# Designing a minibinder for an aspartate carbamoyltransferase regulatory chain

The target was the aspartate carbamoyltransferase regulatory chain of *Methanocella arvoryzae*.

Target sequence: MTGKRELRVKPIVNGTVIDHITSGQSLNVLKILGINAASRYVVSVLMNVPSGEMKGKDVVKIENRELDPEELDSIALIAPRATINIIRNYEVVGKHRVDPPREVSGLVRCGNPNCISNTNEPVTSRFTVERTGDDIQLRCSYCEYVIDQEIADHLL

Starting binder: NDPDKTRIVIVLTGYYLSPEILKKALKNLRKVAKTIKKALIVFLGMDPPEDEVLKLYEVKKVKSEVELEEDVVKYLSQ

Here is the predicted structure of the unmutated complex.
């Protein structure tokens, strides 16, 4: 009766479905995945659709690309409940809940304007990922600046 | 191999959309507009807000999930 209805958009034959993305974060997921105008993918983004245990969720569907689930673990920085579903012939053949990596490089800008990674030097940003449950903070490997809120606002 | 086959559809549903979530979505759309130059943006159950970022994209309003599926299929098929 009051069961949750998943918003139906064209089902994909083969590819990857990233489900249970924190509502509002799906475009940041595309940025983490490096998806841009040069990409040769059909991508559908559903924002703020009904979810069983979340107030709402975002969903990303990528046609004809099977993403390595471990490549996607950086999504956990901004969508800690996200699940990766590999689809073949309209069926889920693999499922993986994202698990935040221990370290990230080149993905996040340090919040300290004086950090060596924010200069004209060719120094790639680098952070240690520290988690307590679903709470994640990033500690800069160079200057120890801590990002503990709005991690998505620091994506490069 | 057709470079025009890249298609990104972004759907926002008004049924559960708070002003804060809408503001966040538009902020994020402005961030990705530097790299995602072509997309269909569909507003389900709400009017598109007035925001300059939306002028960069094809924008549609739909009233039902049936219309949504029809428009998405058409866009993805060209």
């Amino acid at each position: 009766m009051t069961g949750k209805r998943e918003l139906r958009v064209k089902p994909i034959v083969n590819g990857t479905v990233i489900d249970h993305i924190t509502s509002g974060q799906s475009l940041n997921v595309l940025k983490i995945l490096g998806i841009n105008a040069a990409s040769r993918y059909v991508v559908s983004v559903l924002m703020n659709v009904p979810s069983g245990e979340m107030k709402g969720k975002d969903v990303v569907k990528i046609e004809n690309r099977e993403l390595d689930p471990e490549e996607l673990d950086s999504i956990a920085l901004i969508a800690p409940r996200a699940t990766i579903n590999i689809i073949r012939n309209y069926e889920v053949v693999g499922k993986h809940r994202v698990d935040p990596p221990r370290e990230v490089s080149g993905l996040v800008r340090c919040g300290n304007p004086n950090c060596i990674s924010n200069t004209n030097e060719p120094v790639t940003s680098r952070f240690t990922v520290e988690r307590t449950g679903d709470d994640i903070q990033l500690r800069c490997s160079y200057c120890e600046y801590v990002i503990d809120q709005e991690i998505a606002d620091h994506l490069l | 191999n057709d470079p025009d086959k890249t298609r990104i559809v972004i759907v926002l549903t008004g049924y559960y959309l708070s002003p804060e979530i809408l503001k966040k979505a538009l902020k994020n759309l402005r961030k990705v507009a530097k790299t995602i130059k072509k997309a269909l943006i569909v507003f389900l159950g709400m009017d598109p807000p007035e925001d300059e970022v939306l002028k960069l994209y094809e924008v549609k309003k739909v009233k039902s999930e049936v219309e949504l599926e029809e428009d998405v299929v058409k866009y993805l098929s060209q």

All structures and binding outcomes below were predicted by computation, and none was tested in the laboratory.

## 1. Val11Glu

Val11, on the binder's first strand, formed backbone hydrogen bonds with target Val45 and Met47 and rested against target Leu46. Swapping it for glutamate left predicted binding about the same, so the starting design remained the incumbent, the best so far. Glu11 kept the backbone bonds and touched target Leu7 instead of Leu46. The preserved strand pairing probably explained the tolerance.

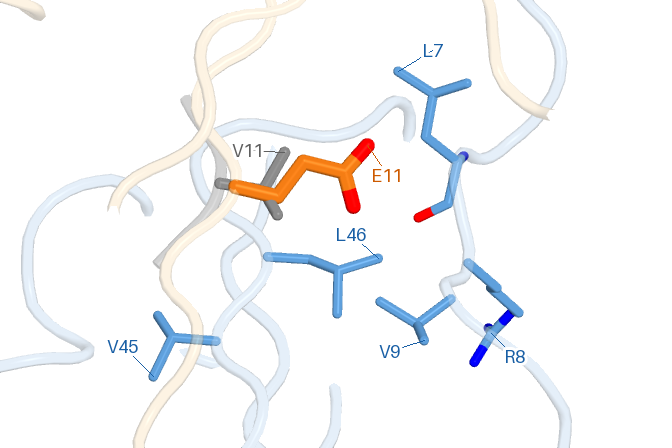
Val11Glu, with the old side chain in gray, the new one in orange, and target residues including Leu7, Val45 and Leu46 in blue. Throughout, dashed lines are the polar contacts of just the one model drawn; the description keeps to bonds found in a majority of the models.

## 2. Leu29Trp

Leu29, in the binder's first helix, lay against target Leu27. Tryptophan was computed to be neutral and was not kept. Its ring also reached target Met47, but binder Arg7 and Tyr16 lost contacts, which may have offset the gain.

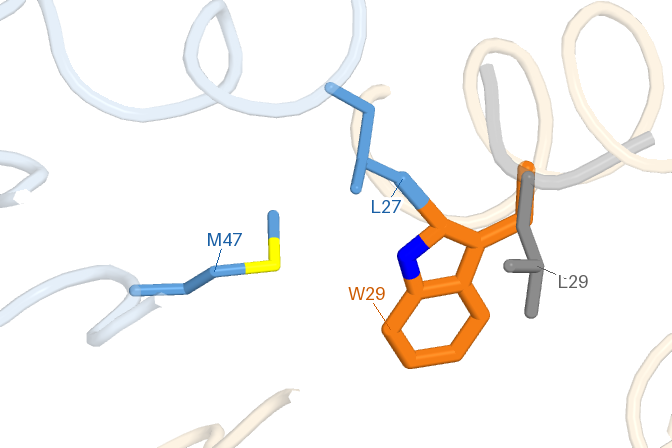
Leu29Trp beside target Leu27 and Met47.

## 3. Leu12Tyr/Ala25Ser/Lys31Arg

Binder Leu12 and Ala25 both touched target Met47, while binder Lys31 formed a salt bridge with target Asp153 and a hydrogen bond to the backbone of target Ala152. This variant was a better predicted binder and became the incumbent.

Tyr12 stayed on target Met47, which Ser25 only grazed. Arg31 kept the salt bridge, hydrogen-bonded to target Asn28 and lay along target Lys31. Arginine's broad guanidinium group can engage several partners and may have helped, but no swap was isolated.

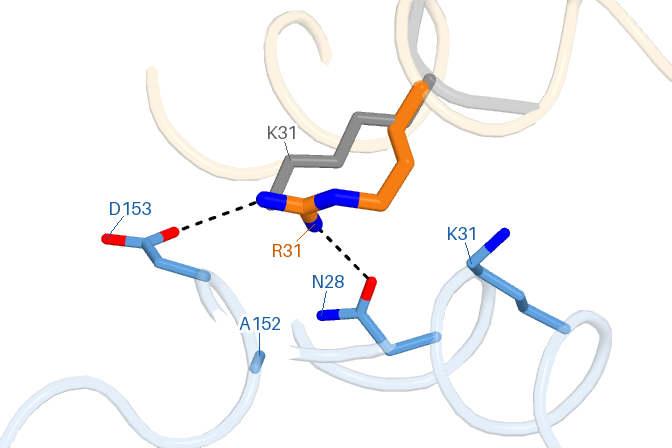
Lys31Arg among target Asn28, Lys31, Ala152 and Asp153.

## 4. Val11Pro

Proline replaced binder Val11, the backbone partner of target Val45 and Met47. Predicted binding was far weaker, and the incumbent stood. The binder could not be placed reliably on the target. Unlike valine or glutamate, proline lacks a backbone NH and fits poorly within a sheet, so it probably disrupted the pairing.

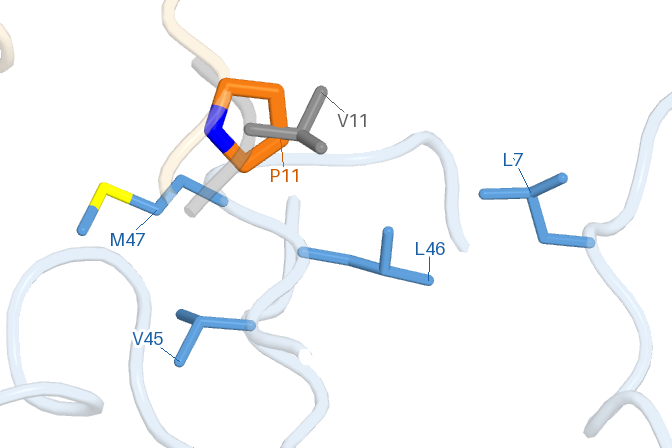
Val11Pro with target Leu7, Val45, Leu46 and Met47.

## 5. Glu69Tyr

Glu69, in the binder's third helix, only brushed target Arg8 and Val9. Tyrosine was predicted to weaken binding slightly and was dropped. It settled against target Val9 and Lys10, while binder Thr13 lost a hydrogen bond to the backbone of target Met47. With contacts also gained elsewhere, the cause was unclear.

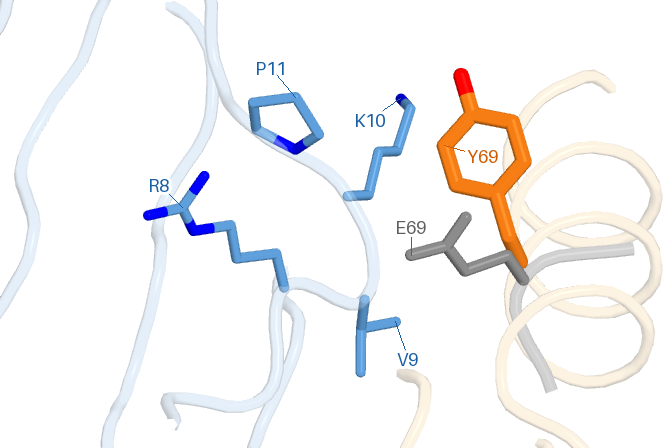
Glu69Tyr near target Arg8, Val9, Lys10 and Pro11.

## 6. Glu65Tyr/Glu69Gln

Binder Glu65 leaned on target Leu7, and binder Glu69 skimmed target Arg8 and Val9. Replacing both made the design far less likely to bind, by the model, and neither swap was kept. No dependable complex emerged. Losing two negative charges near the target's Arg5 and Arg8 may have mattered, as may the bulk of Tyr65.

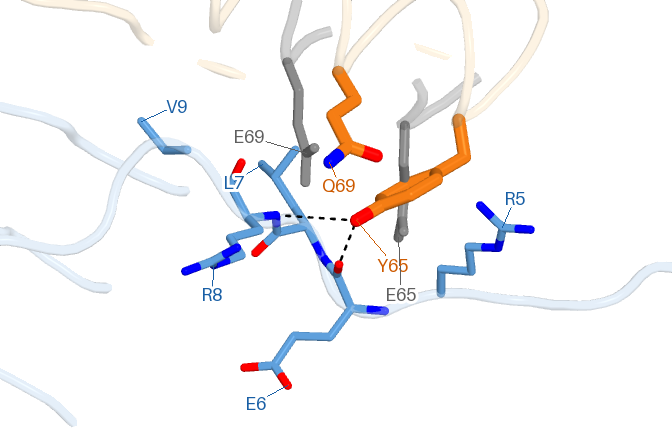
Glu65Tyr/Glu69Gln alongside target residues Arg5 through Val9.

## 7. Asn1Asp

Asn1, at the binder's N terminus, had no consistent target contact in the incumbent. Aspartate made no appreciable difference to predicted binding and was set aside. It approached target Ala38 and Arg40 only loosely, perhaps too loosely for its charge to count.

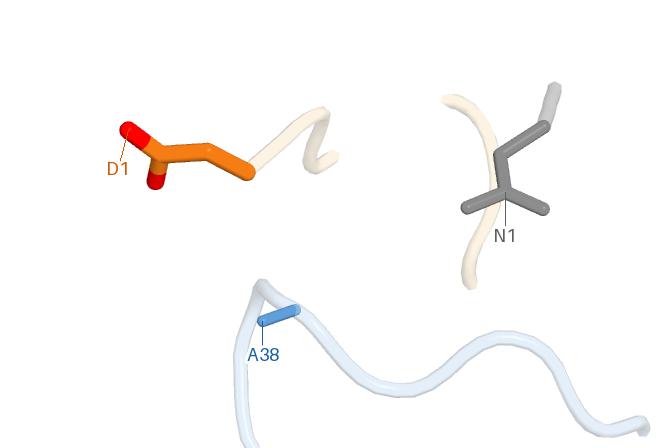
Asn1Asp near target Ala38, with the old binder laid onto the new pose.

## 8. Lys5Arg/Leu17Ile

Both swaps fell in binder loops, where Lys5 had no regular partner and Leu17 touched target Asn48. Predicted binding held level, leaving the incumbent in place. Binder Arg5 remained unengaged and Ile17 still met target Asn48, so these conservative swaps apparently preserved the local chemistry.

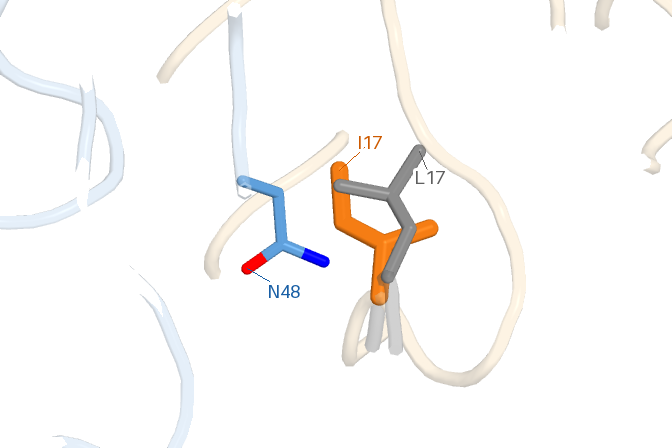
Leu17Ile beside target Asn48.

## 9. Tyr12Trp

Tyr12, on the binder's first strand, rested on target Met47. Tryptophan was predicted to strengthen binding greatly, and this variant became the incumbent. Trp12 kept the same partner, and binder Arg31 gained a hydrogen bond to the backbone of target Ala152. The larger indole may have covered the methionine better in this particular design, though the contacts alone did not explain so large a gain.

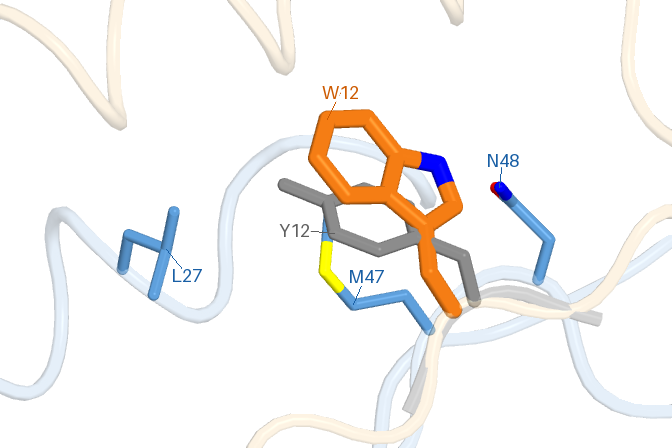
Tyr12Trp with target Leu27, Met47 and Asn48.

## 10. Tyr16Ser

Tyr16, in the loop after the binder's first strand, touched target Pro50, Lys55 and Gly56. The serine variant was about as likely to bind, by the model, and was not adopted. Ser16 made only glancing contact with target Asn48, suggesting that the ring's contacts had contributed little.

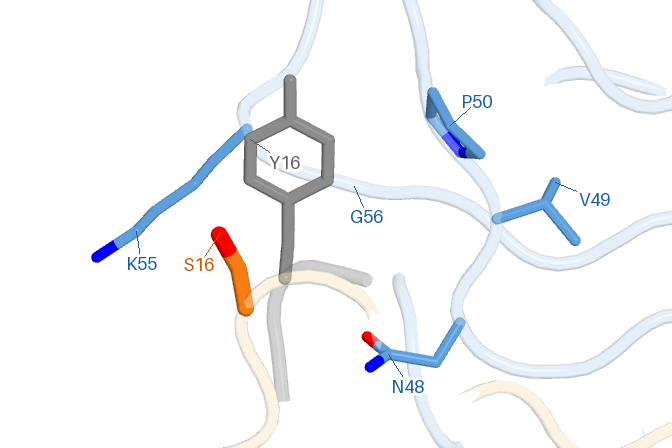
Tyr16Ser near target Asn48, Pro50, Lys55 and Gly56.

## 11. Arg7Tyr/Ile21Ser/Arg31Phe

Binder Arg7 touched target Val42 and paired with the backbone of target Val43, while binder Ile21 grazed target Ser23 and Asn48. Binder Arg31 engaged target Asn28, Lys31, Ala152 and Asp153. Together the swaps gave a poorer predicted binder, which was discarded.

Tyr7 maintained strand pairing, but Ser21 found no steady partner. Phe31 met target Lys31, Leu155 and Leu156, giving up the hydrogen bonds and salt bridge. Losses at either helix position could have contributed.

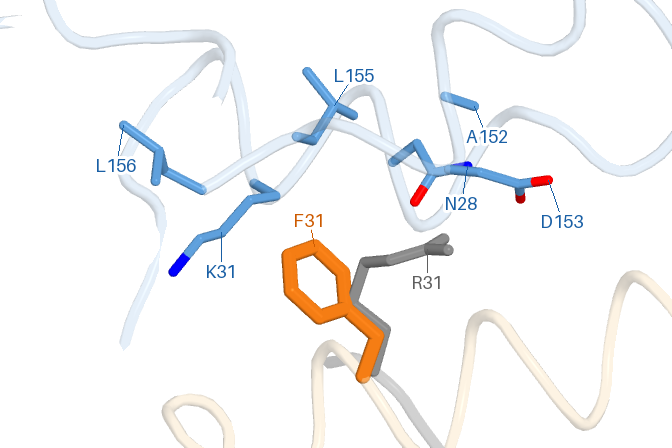
Arg31Phe among target Asn28, Lys31, Asp153, Leu155 and Leu156.

## 12. Thr13Leu/Val66Ala

Thr13, on the binder's first strand, paired with target Met47 and used its hydroxyl to bond to the backbones of target Met47 and Asn48. Binder Val66 had no lasting target contact. The pair of swaps was computed to be slightly favorable and entered the incumbent.

Leu13 kept the pairing, bonded through its backbone to target Asn48, and nestled against target Leu7, Asn48 and Val49. Ala66 stayed unengaged. Added nonpolar contact from leucine was a plausible cause, although the swaps were not tried separately.

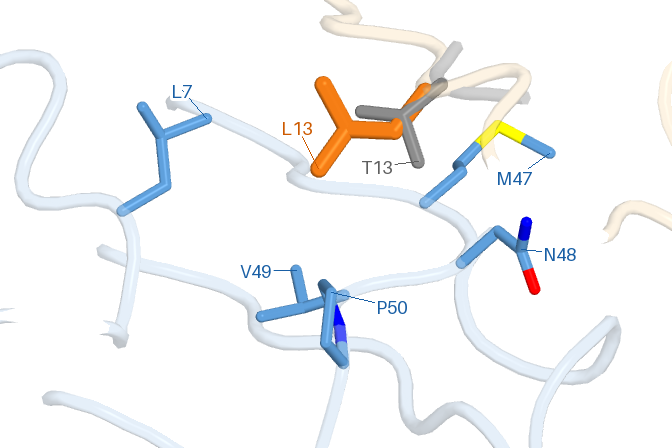
Thr13Leu with target Leu7, Met47, Asn48, Val49 and Pro50.

## 13. Thr6Trp/Arg31Gln

Thr6, in the binder's opening loop, touched target Ala37 and hydrogen-bonded to its backbone. Binder Arg31 contacted target Asn28, Lys31 and Asp153. Predicted binding was probably weaker, and the incumbent stayed. Trp6 found no stable partner, and Gln31 merely brushed target Lys31. Removing polar contacts at two sites at once could account for a decline.

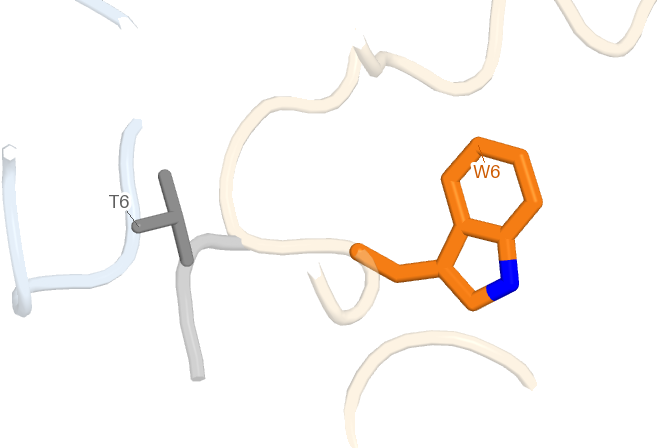
Thr6Trp, with the old binder laid onto the new pose and no target residue close enough to draw.

## 14. Arg7Tyr/Arg31Phe

Binder Arg7 now paired with target Tyr41 and Val43 and touched target Val42, while binder Arg31 still met target Asn28, Lys31 and Asp153. The variant was a comparable predicted binder and was not retained.

Tyr7 preserved arginine's contacts, and Phe31 lay against target Lys31 and Leu155, perhaps compensating for the lost salt bridge. This cast suspicion on Ile21Ser in variant 11, but the incumbent had changed in between, so the comparison was imperfect.

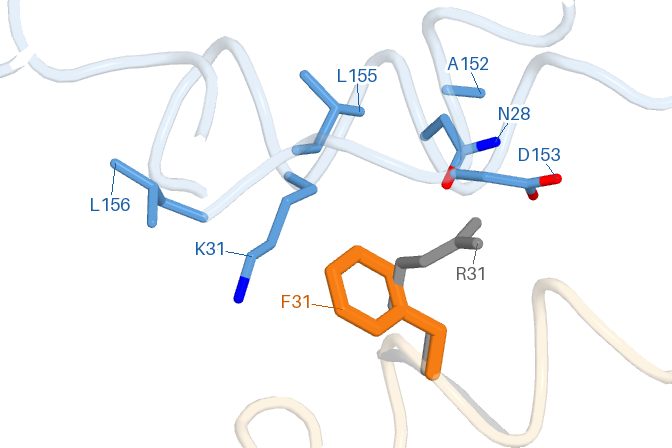
Arg31Phe near target Asn28, Lys31, Asp153 and Leu155.

## 15. Thr6Val/Trp12Tyr/Leu68Met

Binder Thr6, Trp12 and Leu68 contacted target Ala37, Met47 and Leu7, respectively. The three swaps were computed to be roughly neutral, and none was carried forward. Val6 lost touch with the target, Tyr12 stayed on target Met47, and Met68 shifted to target Val9.

Undoing the swap of variant 9 thus showed no net cost, which the contacts did not explain. The accompanying swaps may have compensated, or tryptophan's advantage may have depended on the surrounding sequence.

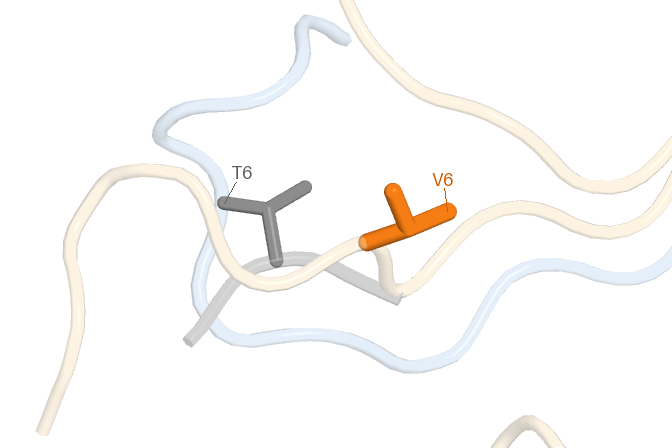
Thr6Val, with the old binder overlaid on the new pose and no target residue within drawing range.

## 16. Arg7Met

Methionine replaced binder Arg7, which lay over target Val42 and shared backbone bonds with target Tyr41 and Val43. Predicted binding scarcely moved, and the incumbent held. Met7 reproduced those contacts, consistent with a position that worked mainly through its backbone.

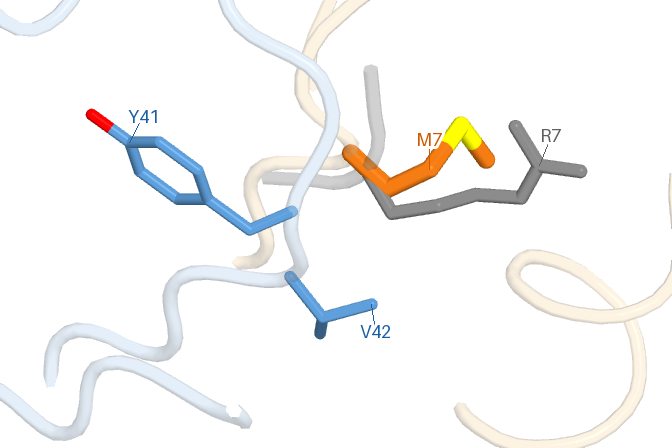
Arg7Met beside target Tyr41 and Val42.

## 17. Arg7Lys

The same binder arginine, alongside target Tyr41, Val42 and Val43, was swapped for lysine. Predicted binding was slightly stronger, making this variant the incumbent. Lys7 kept the backbone bonds but no longer rested on target Val42, and binder Tyr16 gained contact with target Met54. These changes offered no clear reason for the small gain.

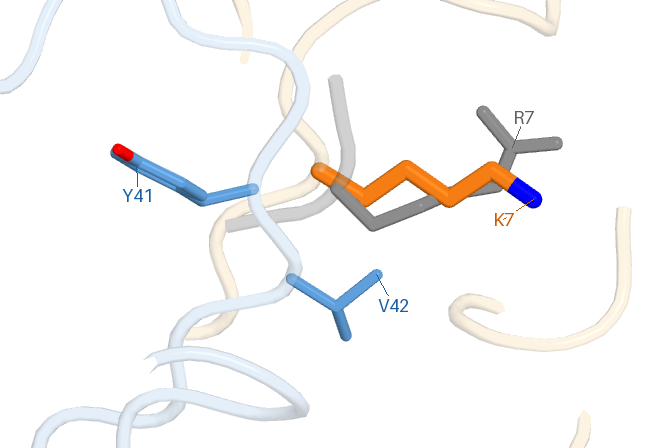
Arg7Lys beside target Tyr41 and Val42.

## 18. Lys7Ile/Ile21Glu/Leu76Tyr

Binder Lys7 paired with target Tyr41 and Val43, while binder Ile21 and Leu76 touched target Ser23 and Val42, respectively. The combination was computed to be strongly unfavorable and was rejected.

Ile7 kept the pairing, and Glu21 only skimmed target Lys55. Tyr76 touched target Arg8 and Val42 and hydrogen-bonded to target Ser44, while binder Thr6 lost its bonds to target Asn36 and Ala37. The new charge at binder position 21 or a shifted opening loop might have been responsible, but no single swap could be blamed.

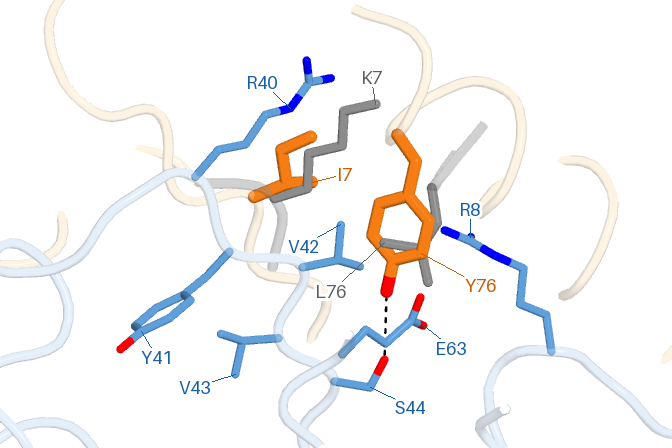
Leu76Tyr and Lys7Ile with target residues including Arg8, Tyr41, Val42, Val43 and Ser44.

## The final design and what the target wanted

Variant 17 was the best overall, a far better predicted binder than the start, with a confidently modeled interface. It carried Arg7Lys/Leu12Trp/Thr13Leu/Ala25Ser/Lys31Arg/Val66Ala.

Final binder: NDPDKTKIVIVWLGYYLSPEILKKSLKNLRRVAKTIKKALIVFLGMDPPEDEVLKLYEVKKVKSEAELEEDVVKYLSQ

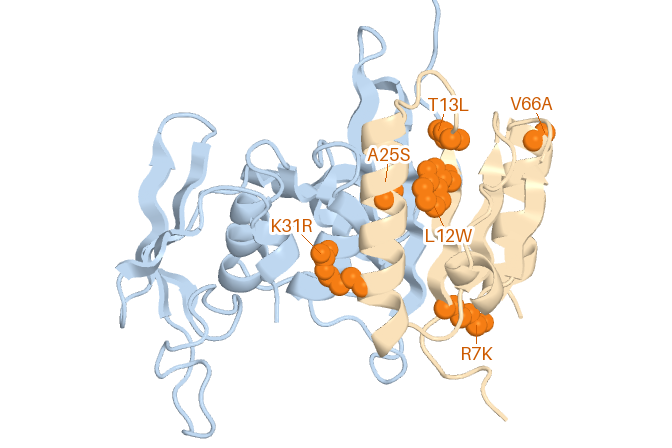
The final complex, with the target in pale blue, the binder in pale orange and side chains that differ from the start as orange spheres.

The predictions favored an unbroken binder strand whose positions 7, 9, 11 and 13 paired with target Tyr41, Val43, Val45 and Met47. Binder position 7 accepted several side chains, with a slight edge for lysine, and position 11 accepted valine or glutamate. An aromatic residue suited position 12 over target Met47, with tryptophan well ahead in the only direct comparison. Leucine at 13 belonged to a slightly favorable pair.

Around that strand, the favored design set nonpolar binder Ile10, Leu29 and Val32 against target Leu27. Arginine at binder position 31 linked target Asn28 and Asp153, although phenylalanine was tolerated in one setting.

The predictions argued against proline in the pairing strand and against replacing binder Glu65 and Glu69 together. More tentatively, they favored keeping binder Ile21 and not stripping the polar contacts of binder Thr6 and Arg31 at once. Larger rings at binder positions 29 and 69 added contacts without improving predicted binding.